# Minibinder mutations against a deazaflavin-dependent oxidoreductase

The target is a nitroreductase family deazaflavin-dependent oxidoreductase from Actinomycetota.

Target sequence: MSAFDAPYEPSPWEPISEEVARYESSAGTEPSALVGESWMILWTIGARSGSVRKTPLVRIADGAGRYAVIGSQGGAPTNPNWVHNLRANPVARIQDGADLHDLTAREVDGDEKAQWWARGQAIWPDYDTYQASTDRTIPVFVLEPAG

Starting binder sequence: QKFKGKYIKPNDLYAVIKEAFKEAGVPIVTELLRRAMKHILGSYIIDDIGEDFLFNKEEILNRARALIEKLKKEGTEDAKRLIKVVEKIISAVQ

The predicted pose of the binder on its target:
Amino acid sequence: MSAFDAPYEPSPWEPISEEVARYESSAGTEPSALVGESWMILWTIGARSGSVRKTPLVRIADGAGRYAVIGSQGGAPTNPNWVHNLRANPVARIQDGADLHDLTAREVDGDEKAQWWARGQAIWPDYDTYQASTDRTIPVFVLEPAG
Amino acid sequence: QKFKGKYIKPNDLYAVIKEAFKEAGVPIVTELLRRAMKHILGSYIIDDIGEDFLFNKEEILNRARALIEKLKKEGTEDAKRLIKVVEKIISAVQ
Repeated sequence: MSAFDAPYEPSPWEPISEEVARYESSAGTEPSALVGESWMILWTIGARSGSVRKTPLVRIADGAGRYAVIGSQGGAPTNPNWVHNLRANPVARIQDGADLHDLTAREVDGDEKAQWWARGQAIWPDYDTYQASTDRTIPVFVLEPAG
Repeated sequence: QKFKGKYIKPNDLYAVIKEAFKEAGVPIVTELLRRAMKHILGSYIIDDIGEDFLFNKEEILNRARALIEKLKKEGTEDAKRLIKVVEKIISAVQ
């Protein structure tokens, strides 16, 4: 009955689909060739397709059941597809190691965004550089239990 | 030239990167591949890209050249090996 029972549509971008497979086969115990050791898999619902989409991301967590995801895309001029997915349907799942967490996405700004951004910057120190290299405001979502 | 025009398909560029390691005689180990991918492709390799997305070749070449300059300053043996890889990437993309 979960939205995440929909079929998985692997990314046609081979590095993404390869990294998802590596994460899932190892339950996150292998380091990412793309992100390093502190990573997780974000699941979203494709805004147009309704399929499950999976994205390896830097693991930003507060240790209290909340996660953040930062749509930096290396400072590219456009947002990553999962930003559009979350804006269209704010249901998310995080795979964190062997655990799956069904969460709700909330786009943040102001001081809350700054706090999560700082937590992310401590893990992945390039985010400030990414924001400086683009005119778009890089979005941040907090993923938290629905209730 | 395998990639004429201003754009290159993402999987073609990924194949170029992997082949560059082979042609340079540099083993594909996690850290060296990560450095090449991160600096040449940016963090969008950790993100889902649409099927019709194309990389701008000039942007890729600019990032590749910037990586070479960074590696020259680093001066380690891994940096020297990665320079060889990135030079192969530039040659294949131009």

All structures and binding outcomes here are computed predictions, not measurements.

(1) Mutating the binder from N to D at position 11 and D to N at position 48 makes predicted binding far weaker than for the starting design, which serves as the reference. In the reference, helix 1 residue N11 hydrogen-bonds to the backbone of target P12 and E14, while loop residue D48 hydrogen-bonds to target S11 and forms a salt bridge with target R53. The mutant has no reliable pose, and the two charge changes cannot be judged separately.

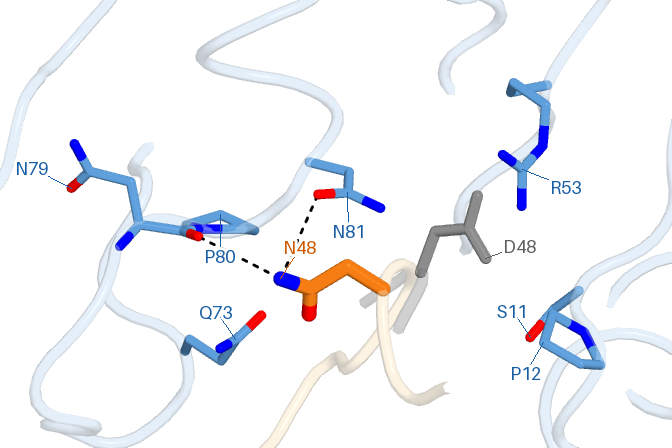
D to N at position 48, with the old side chain gray, the new one orange, and target residues including S11, R53 and N81 blue. Here and below, any dashes link polar atoms that lie close in one sampled model; the description keeps to bonds found in a majority of the models.

(2) With I to K at position 45 and D to T at position 48, the design ranks far lower. Binder loop residue I45 originally rests against target W13 and L34. A charge beside these hydrophobic groups may be costly, but the mutant cannot be placed with confidence and also lacks the D48 carboxylate.

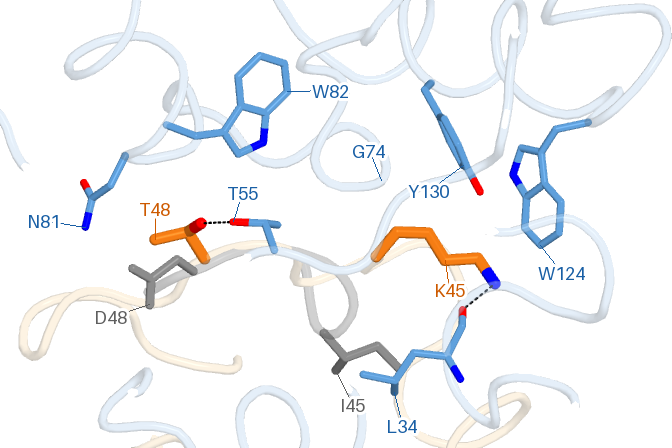
I to K at position 45 and D to T at position 48, with target L34, N81 and W124.

(3) P to I at position 10 gives much weaker predicted binding. Binder P10, in helix 1, lies against target W13, and no dependable pose emerges with isoleucine. Since both residues are nonpolar, proline's compact ring or its restraint on the backbone probably matters more than hydrophobicity alone.

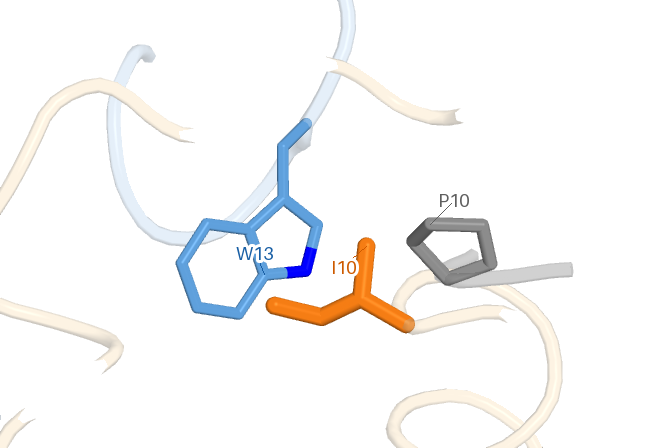
P to I at position 10, with target W13.

(4) The design combining S to P at position 43 with I to E at position 46 ranks lower. In the binder loop, position 43 trades contact with target Y130 for G74, and position 46 leaves target L34 and V35 for Q73. Loss of isoleucine's hydrophobic packing is a plausible cause, although the proline may contribute.

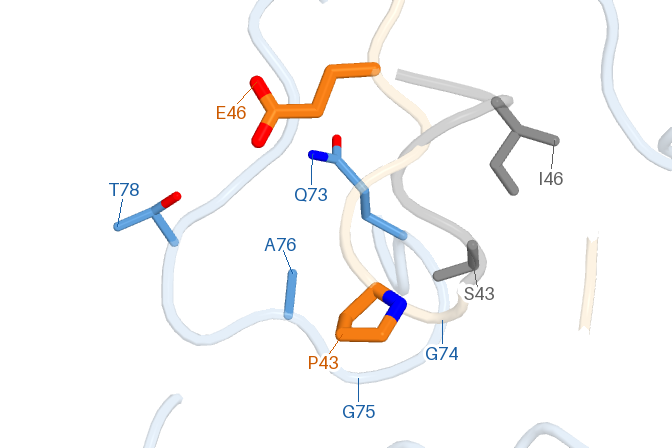
S to P at position 43 and I to E at position 46, with the old binder laid onto the new pose near target Q73, G74 and A76.

(5) Predicted binding is weaker with D to Q at position 48. Glutamine is longer than aspartate and neutral, so it cannot keep the salt bridge to target R53. The mutant's pose is uncertain, however, which leaves the cause unresolved.

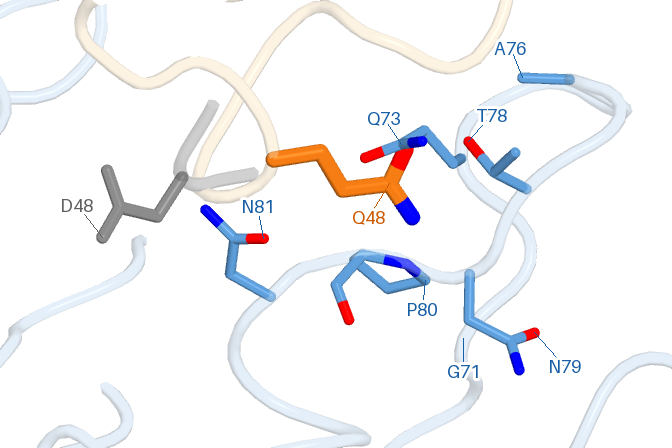
D to Q at position 48, with the variant laid onto the earlier pose near target Q73, P80 and N81.

(6) Together, K to F at position 38 and L to K at position 41 rank far lower. In the reference's helix 2, K38 touches target W124 and pairs with the charge of target D126, while L41 meets target W13. The mutant has no convincing pose. Removing the charge pair or bringing lysine to the tryptophan could each be responsible.

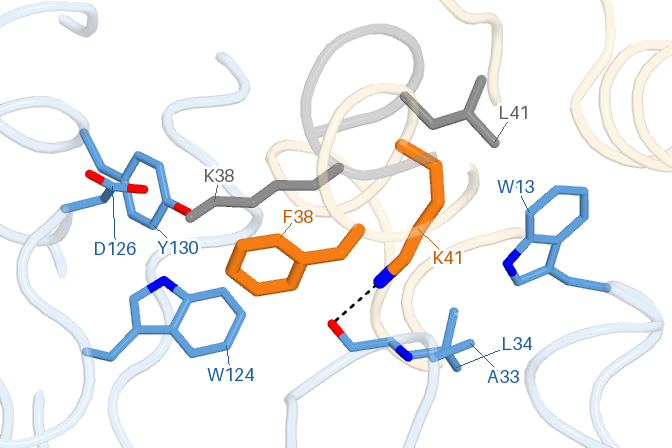
K to F at position 38 and L to K at position 41, with target W13, W124 and D126.

(7) T to A at position 30 makes predicted binding stronger. This helix 2 position touches target A33 as threonine and target P31 as alanine. Elsewhere, binder I46 gains contact with target W124, and binder M37 loses contact with target L34. A smaller side chain may let the helix settle more comfortably against the target loop. This design becomes the reference.

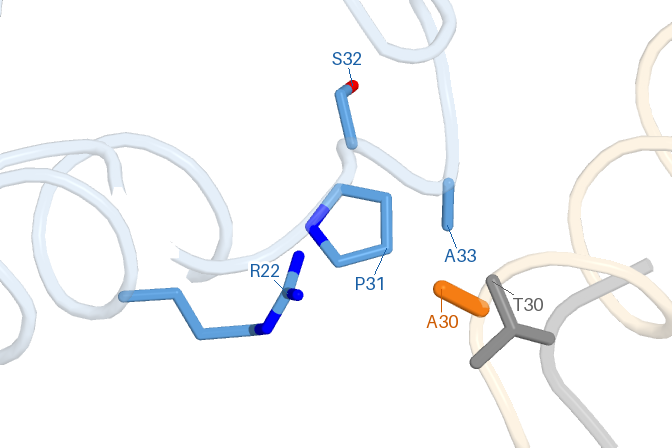
T to A at position 30, with target P31, S32 and A33.

(8) With E to M at position 51, the design ranks lower. Binder loop residue E51 only grazes target P12, whereas methionine lies against both P12 and W13. Binder Y44, however, loses its contact with target A76, so the added packing may come at a cost elsewhere in the loop.

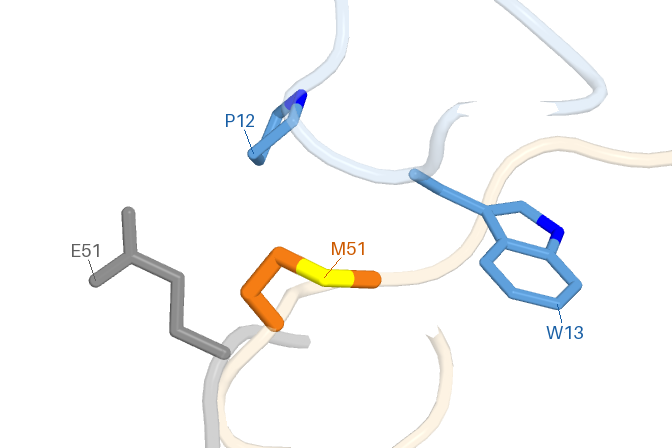
E to M at position 51, with target P12 and W13.

(9) K to N at position 18 leaves predicted binding far weaker. Binder K18, in helix 1, forms a salt bridge with target E18, and the mutant cannot be positioned reliably. Asparagine lacks both the reach and the charge of lysine, which suggests that this pairing helps anchor the helix.

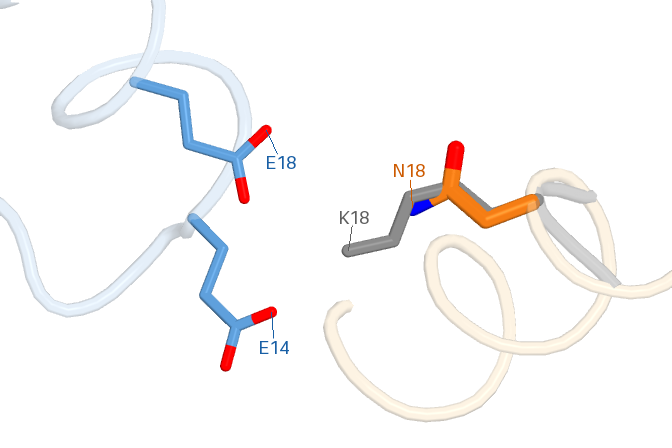
K to N at position 18, with the variant laid onto the earlier pose near target E14 and E18.

(10) A design carrying P to I at position 10 and D to V at position 47 ranks far lower. In the reference, P10 contacts target W13 and loop residue D47 contacts target Q73; the mutant's placement is uncertain. The proline mutation was very damaging alone in design 3, so little can be inferred about the valine.

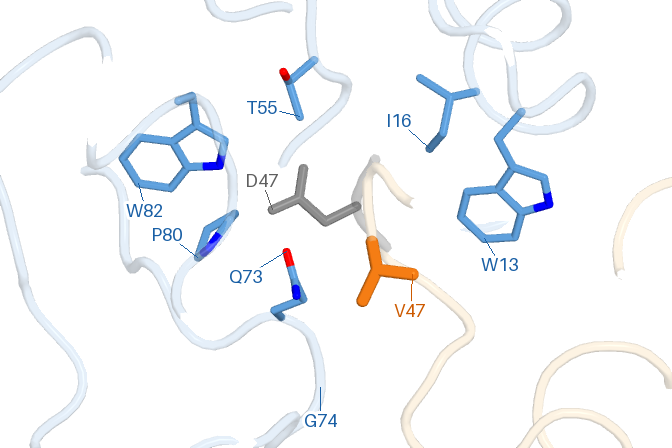
D to V at position 47, with target W13, Q73 and P80.

(11) Predicted binding is stronger with I to Y at position 45 and D to S at position 47. Binder Y45 keeps the contact with target L34, while S47 stays against target Q73 and adds a hydrogen bond from its backbone to target W13. Binder R34 gains a hydrogen bond to the backbone of target S32, and binder M37 and S43 reach target W13 and A76, respectively. Binder S43 loses a backbone hydrogen bond with target G74, and binder I46 leaves target W124. The loop appears to seat better overall, though neither mutation can be credited alone. Both enter the reference.

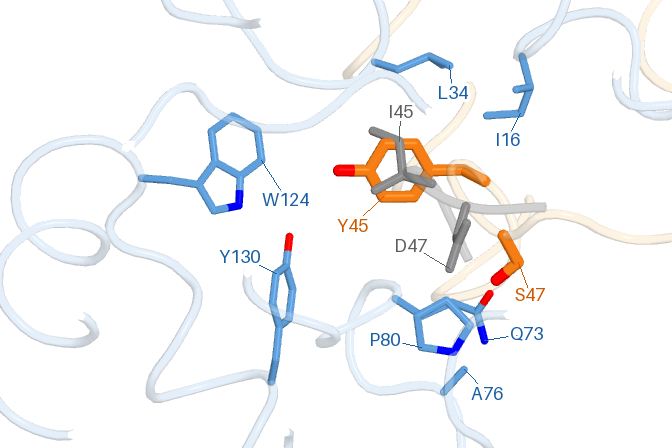
I to Y at position 45 and D to S at position 47, with target L34, Q73 and W124.

(12) N to H at position 11 with R to Y at position 34 ranks far lower. Binder H11 hydrogen-bonds to target E14 but lacks asparagine's bond to the backbone of target P12. In helix 2, Y34 merely brushes target A33, where arginine contacted target A33 and L34 and bonded to the S32 backbone. The pose shifts: binder D48 gains contacts with target N81 and W82, but binder K18 loses its salt bridge, binder A30 and L33 leave target A33, and binder E51 approaches the like charge of target E9. Either new ring might force this displacement.

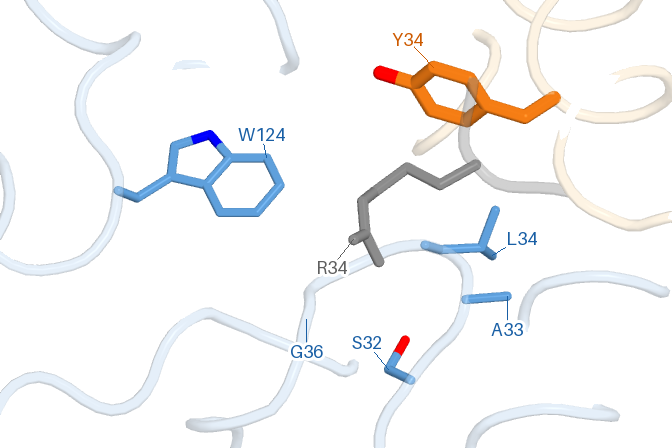
R to Y at position 34, with target S32, A33 and L34.

(13) Mutating Y to S at position 45 and S to E at position 47 gives weaker predicted binding. Binder E47 preserves serine's contacts, but S45 hardly reaches target L34. Binder R34, M37 and S43 also lose packing against target L34, W13 and A76, respectively. This points toward a need for bulk at position 45, without excluding a penalty from glutamate.

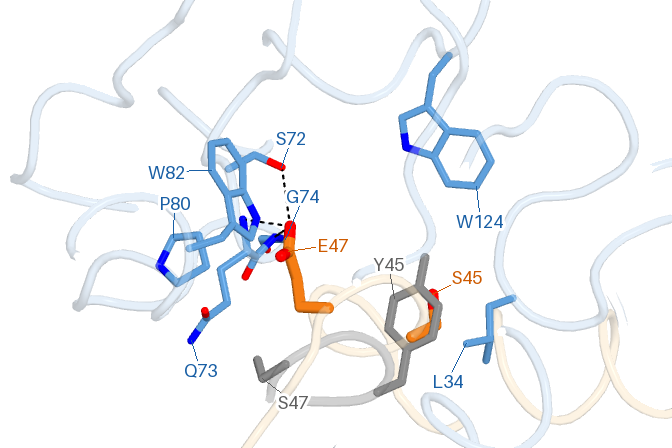
Y to S at position 45 and S to E at position 47, with target L34, Q73 and W124.

(14) A to S at position 30 leaves the ranking essentially unchanged. Binder A30 sits against target P31 and A33, whereas serine only skims A33, and binder M37 loses contact with target W13. Small size may matter more here than the exact contacts. The reference keeps alanine.

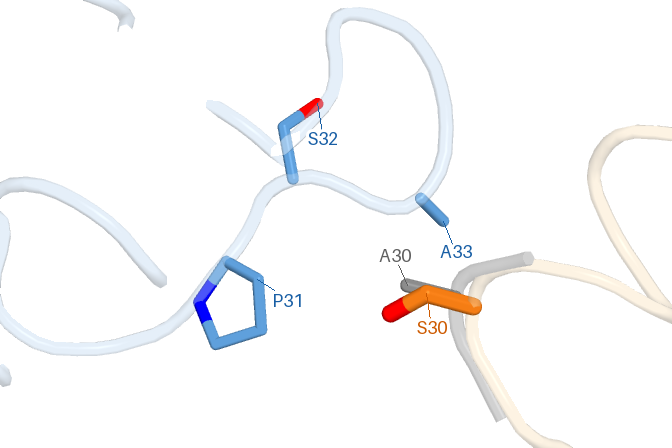
A to S at position 30, with target P31, S32 and A33.

(15) With D to I at position 48, predicted binding is about the same. Isoleucine exchanges the hydrogen bond to target S11 and the salt bridge to target R53 for glancing contacts, including target W13, I16 and N81. Binder R34 and S43 also lose packing on target L34 and A76. The salt bridge thus appears dispensable in this reference, and the contacts do not explain why glutamine fared worse in design 5. D48 is retained.

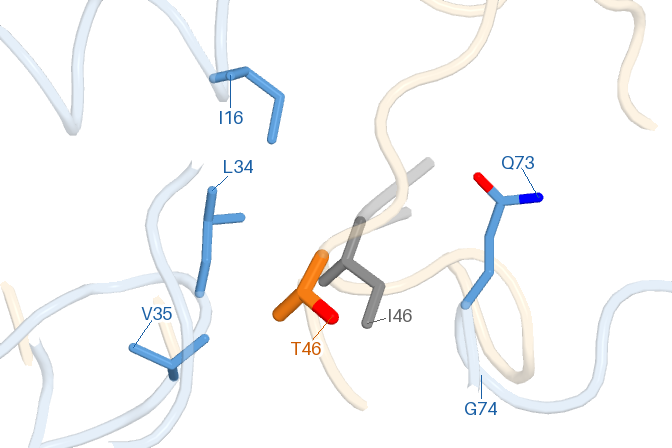
D to I at position 48, with target S11, W13, I16 and R53.

(16) P to V at position 10 plus I to T at position 46 ranks far lower.

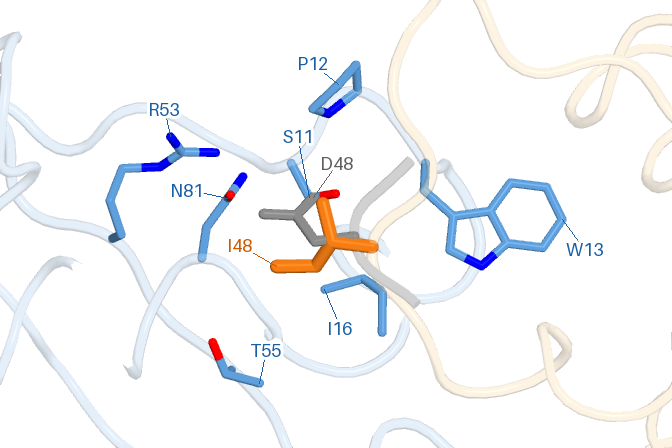

I need to correct the order of the last two entries, which should read as follows: the design with P to V at position 10 and I to T at position 46 comes first, as design 15, and D to I at position 48 follows as design 16. In the former, the reference's P10 rests on target W13 and I46 on target L34, and the mutant has no trustworthy pose. This fits a preference for proline, although the smaller, more polar threonine may add to the loss.

(17) The design with R to M at position 34 and K to P at position 84 ranks higher. Binder M34 gives up arginine's hydrogen bond to the target S32 backbone and its contact with target L34, keeps target A33, and reaches target W124. A flexible, nonpolar side chain plausibly suits that surface. Position 84, in helix 4, has no persistent target contact before or after, but an indirect effect remains possible. Both mutations join the reference.

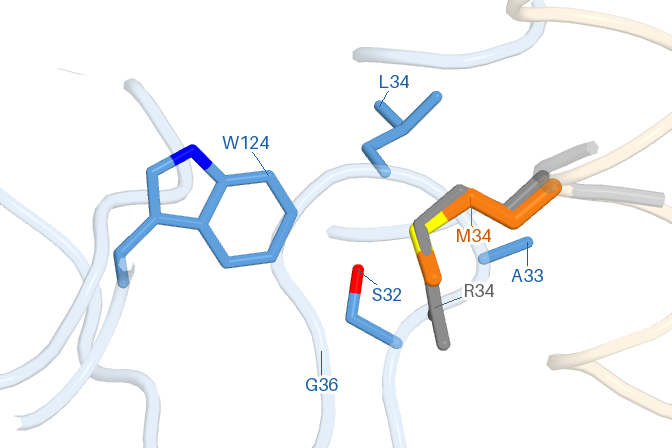
R to M at position 34, with target S32, A33, L34 and W124.

(18) I to Q at position 46 makes predicted binding weaker. Glutamine replaces packing against target L34 and Q73 with a hydrogen bond to the L34 backbone. Binder S43 loses contact with target G74, and binder Y45 loses its backbone hydrogen bond to target W13. The new bond apparently does not compensate for isoleucine's nonpolar fit.

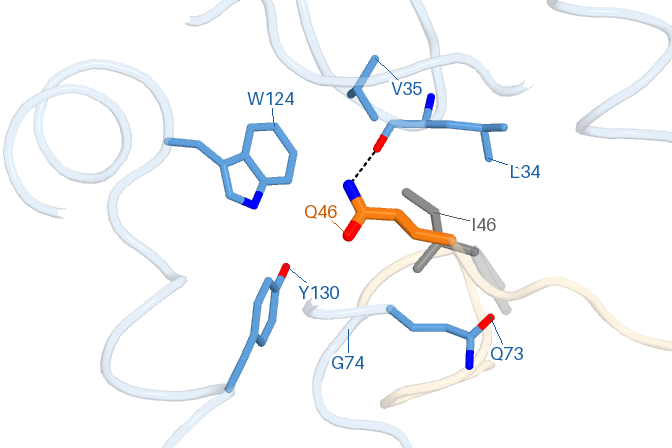
I to Q at position 46, with target L34, V35 and Q73.

Design 17 is the best overall and ranks far higher than the start, with a confidently predicted interface. It carries T to A at position 30, R to M at 34, I to Y at 45, D to S at 47 and K to P at 84.

Final binder sequence: QKFKGKYIKPNDLYAVIKEAFKEAGVPIVAELLMRAMKHILGSYYISDIGEDFLFNKEEILNRARALIEKLKKEGTEDAKRLIPVVEKIISAVQ

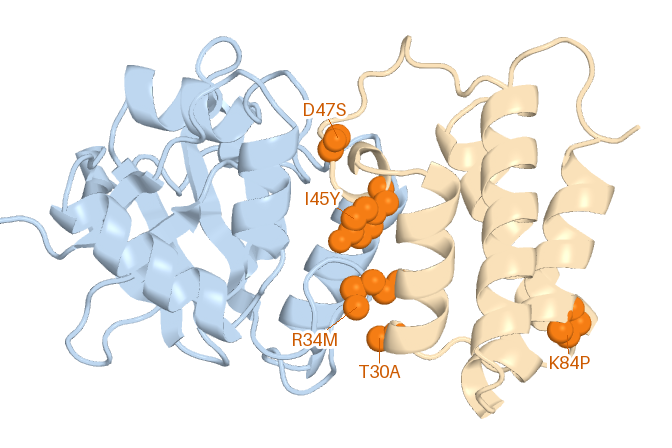
The final complex, with the target pale blue, the binder pale orange and side chains that differ from the start as orange spheres.

The predictions favor nonpolar packing around target W13, supplied by binder P10, L41 and I49 and joined by Y14. Beside target L34, they favor a bulky residue such as tyrosine at position 45 and a hydrophobic one such as isoleucine at 46, accompanied by serine at 47. Against target P31, A33 and W124, helix 2 does best with a small residue at 30 and, tentatively, methionine at 34. Polar anchors complete the modelled interface: binder N11 bonds to the target backbone, and binder K18 and K38 pair with target E18 and D126. Position 48 accepts aspartate or isoleucine.

The predictions disfavor replacing P10 or K18, glutamine at 46 or 48, and methionine at 51. On the less certain evidence of paired mutations, they also argue against lysine at 41 or 45, serine at 45, and aromatic rings at 11, 34 or 38.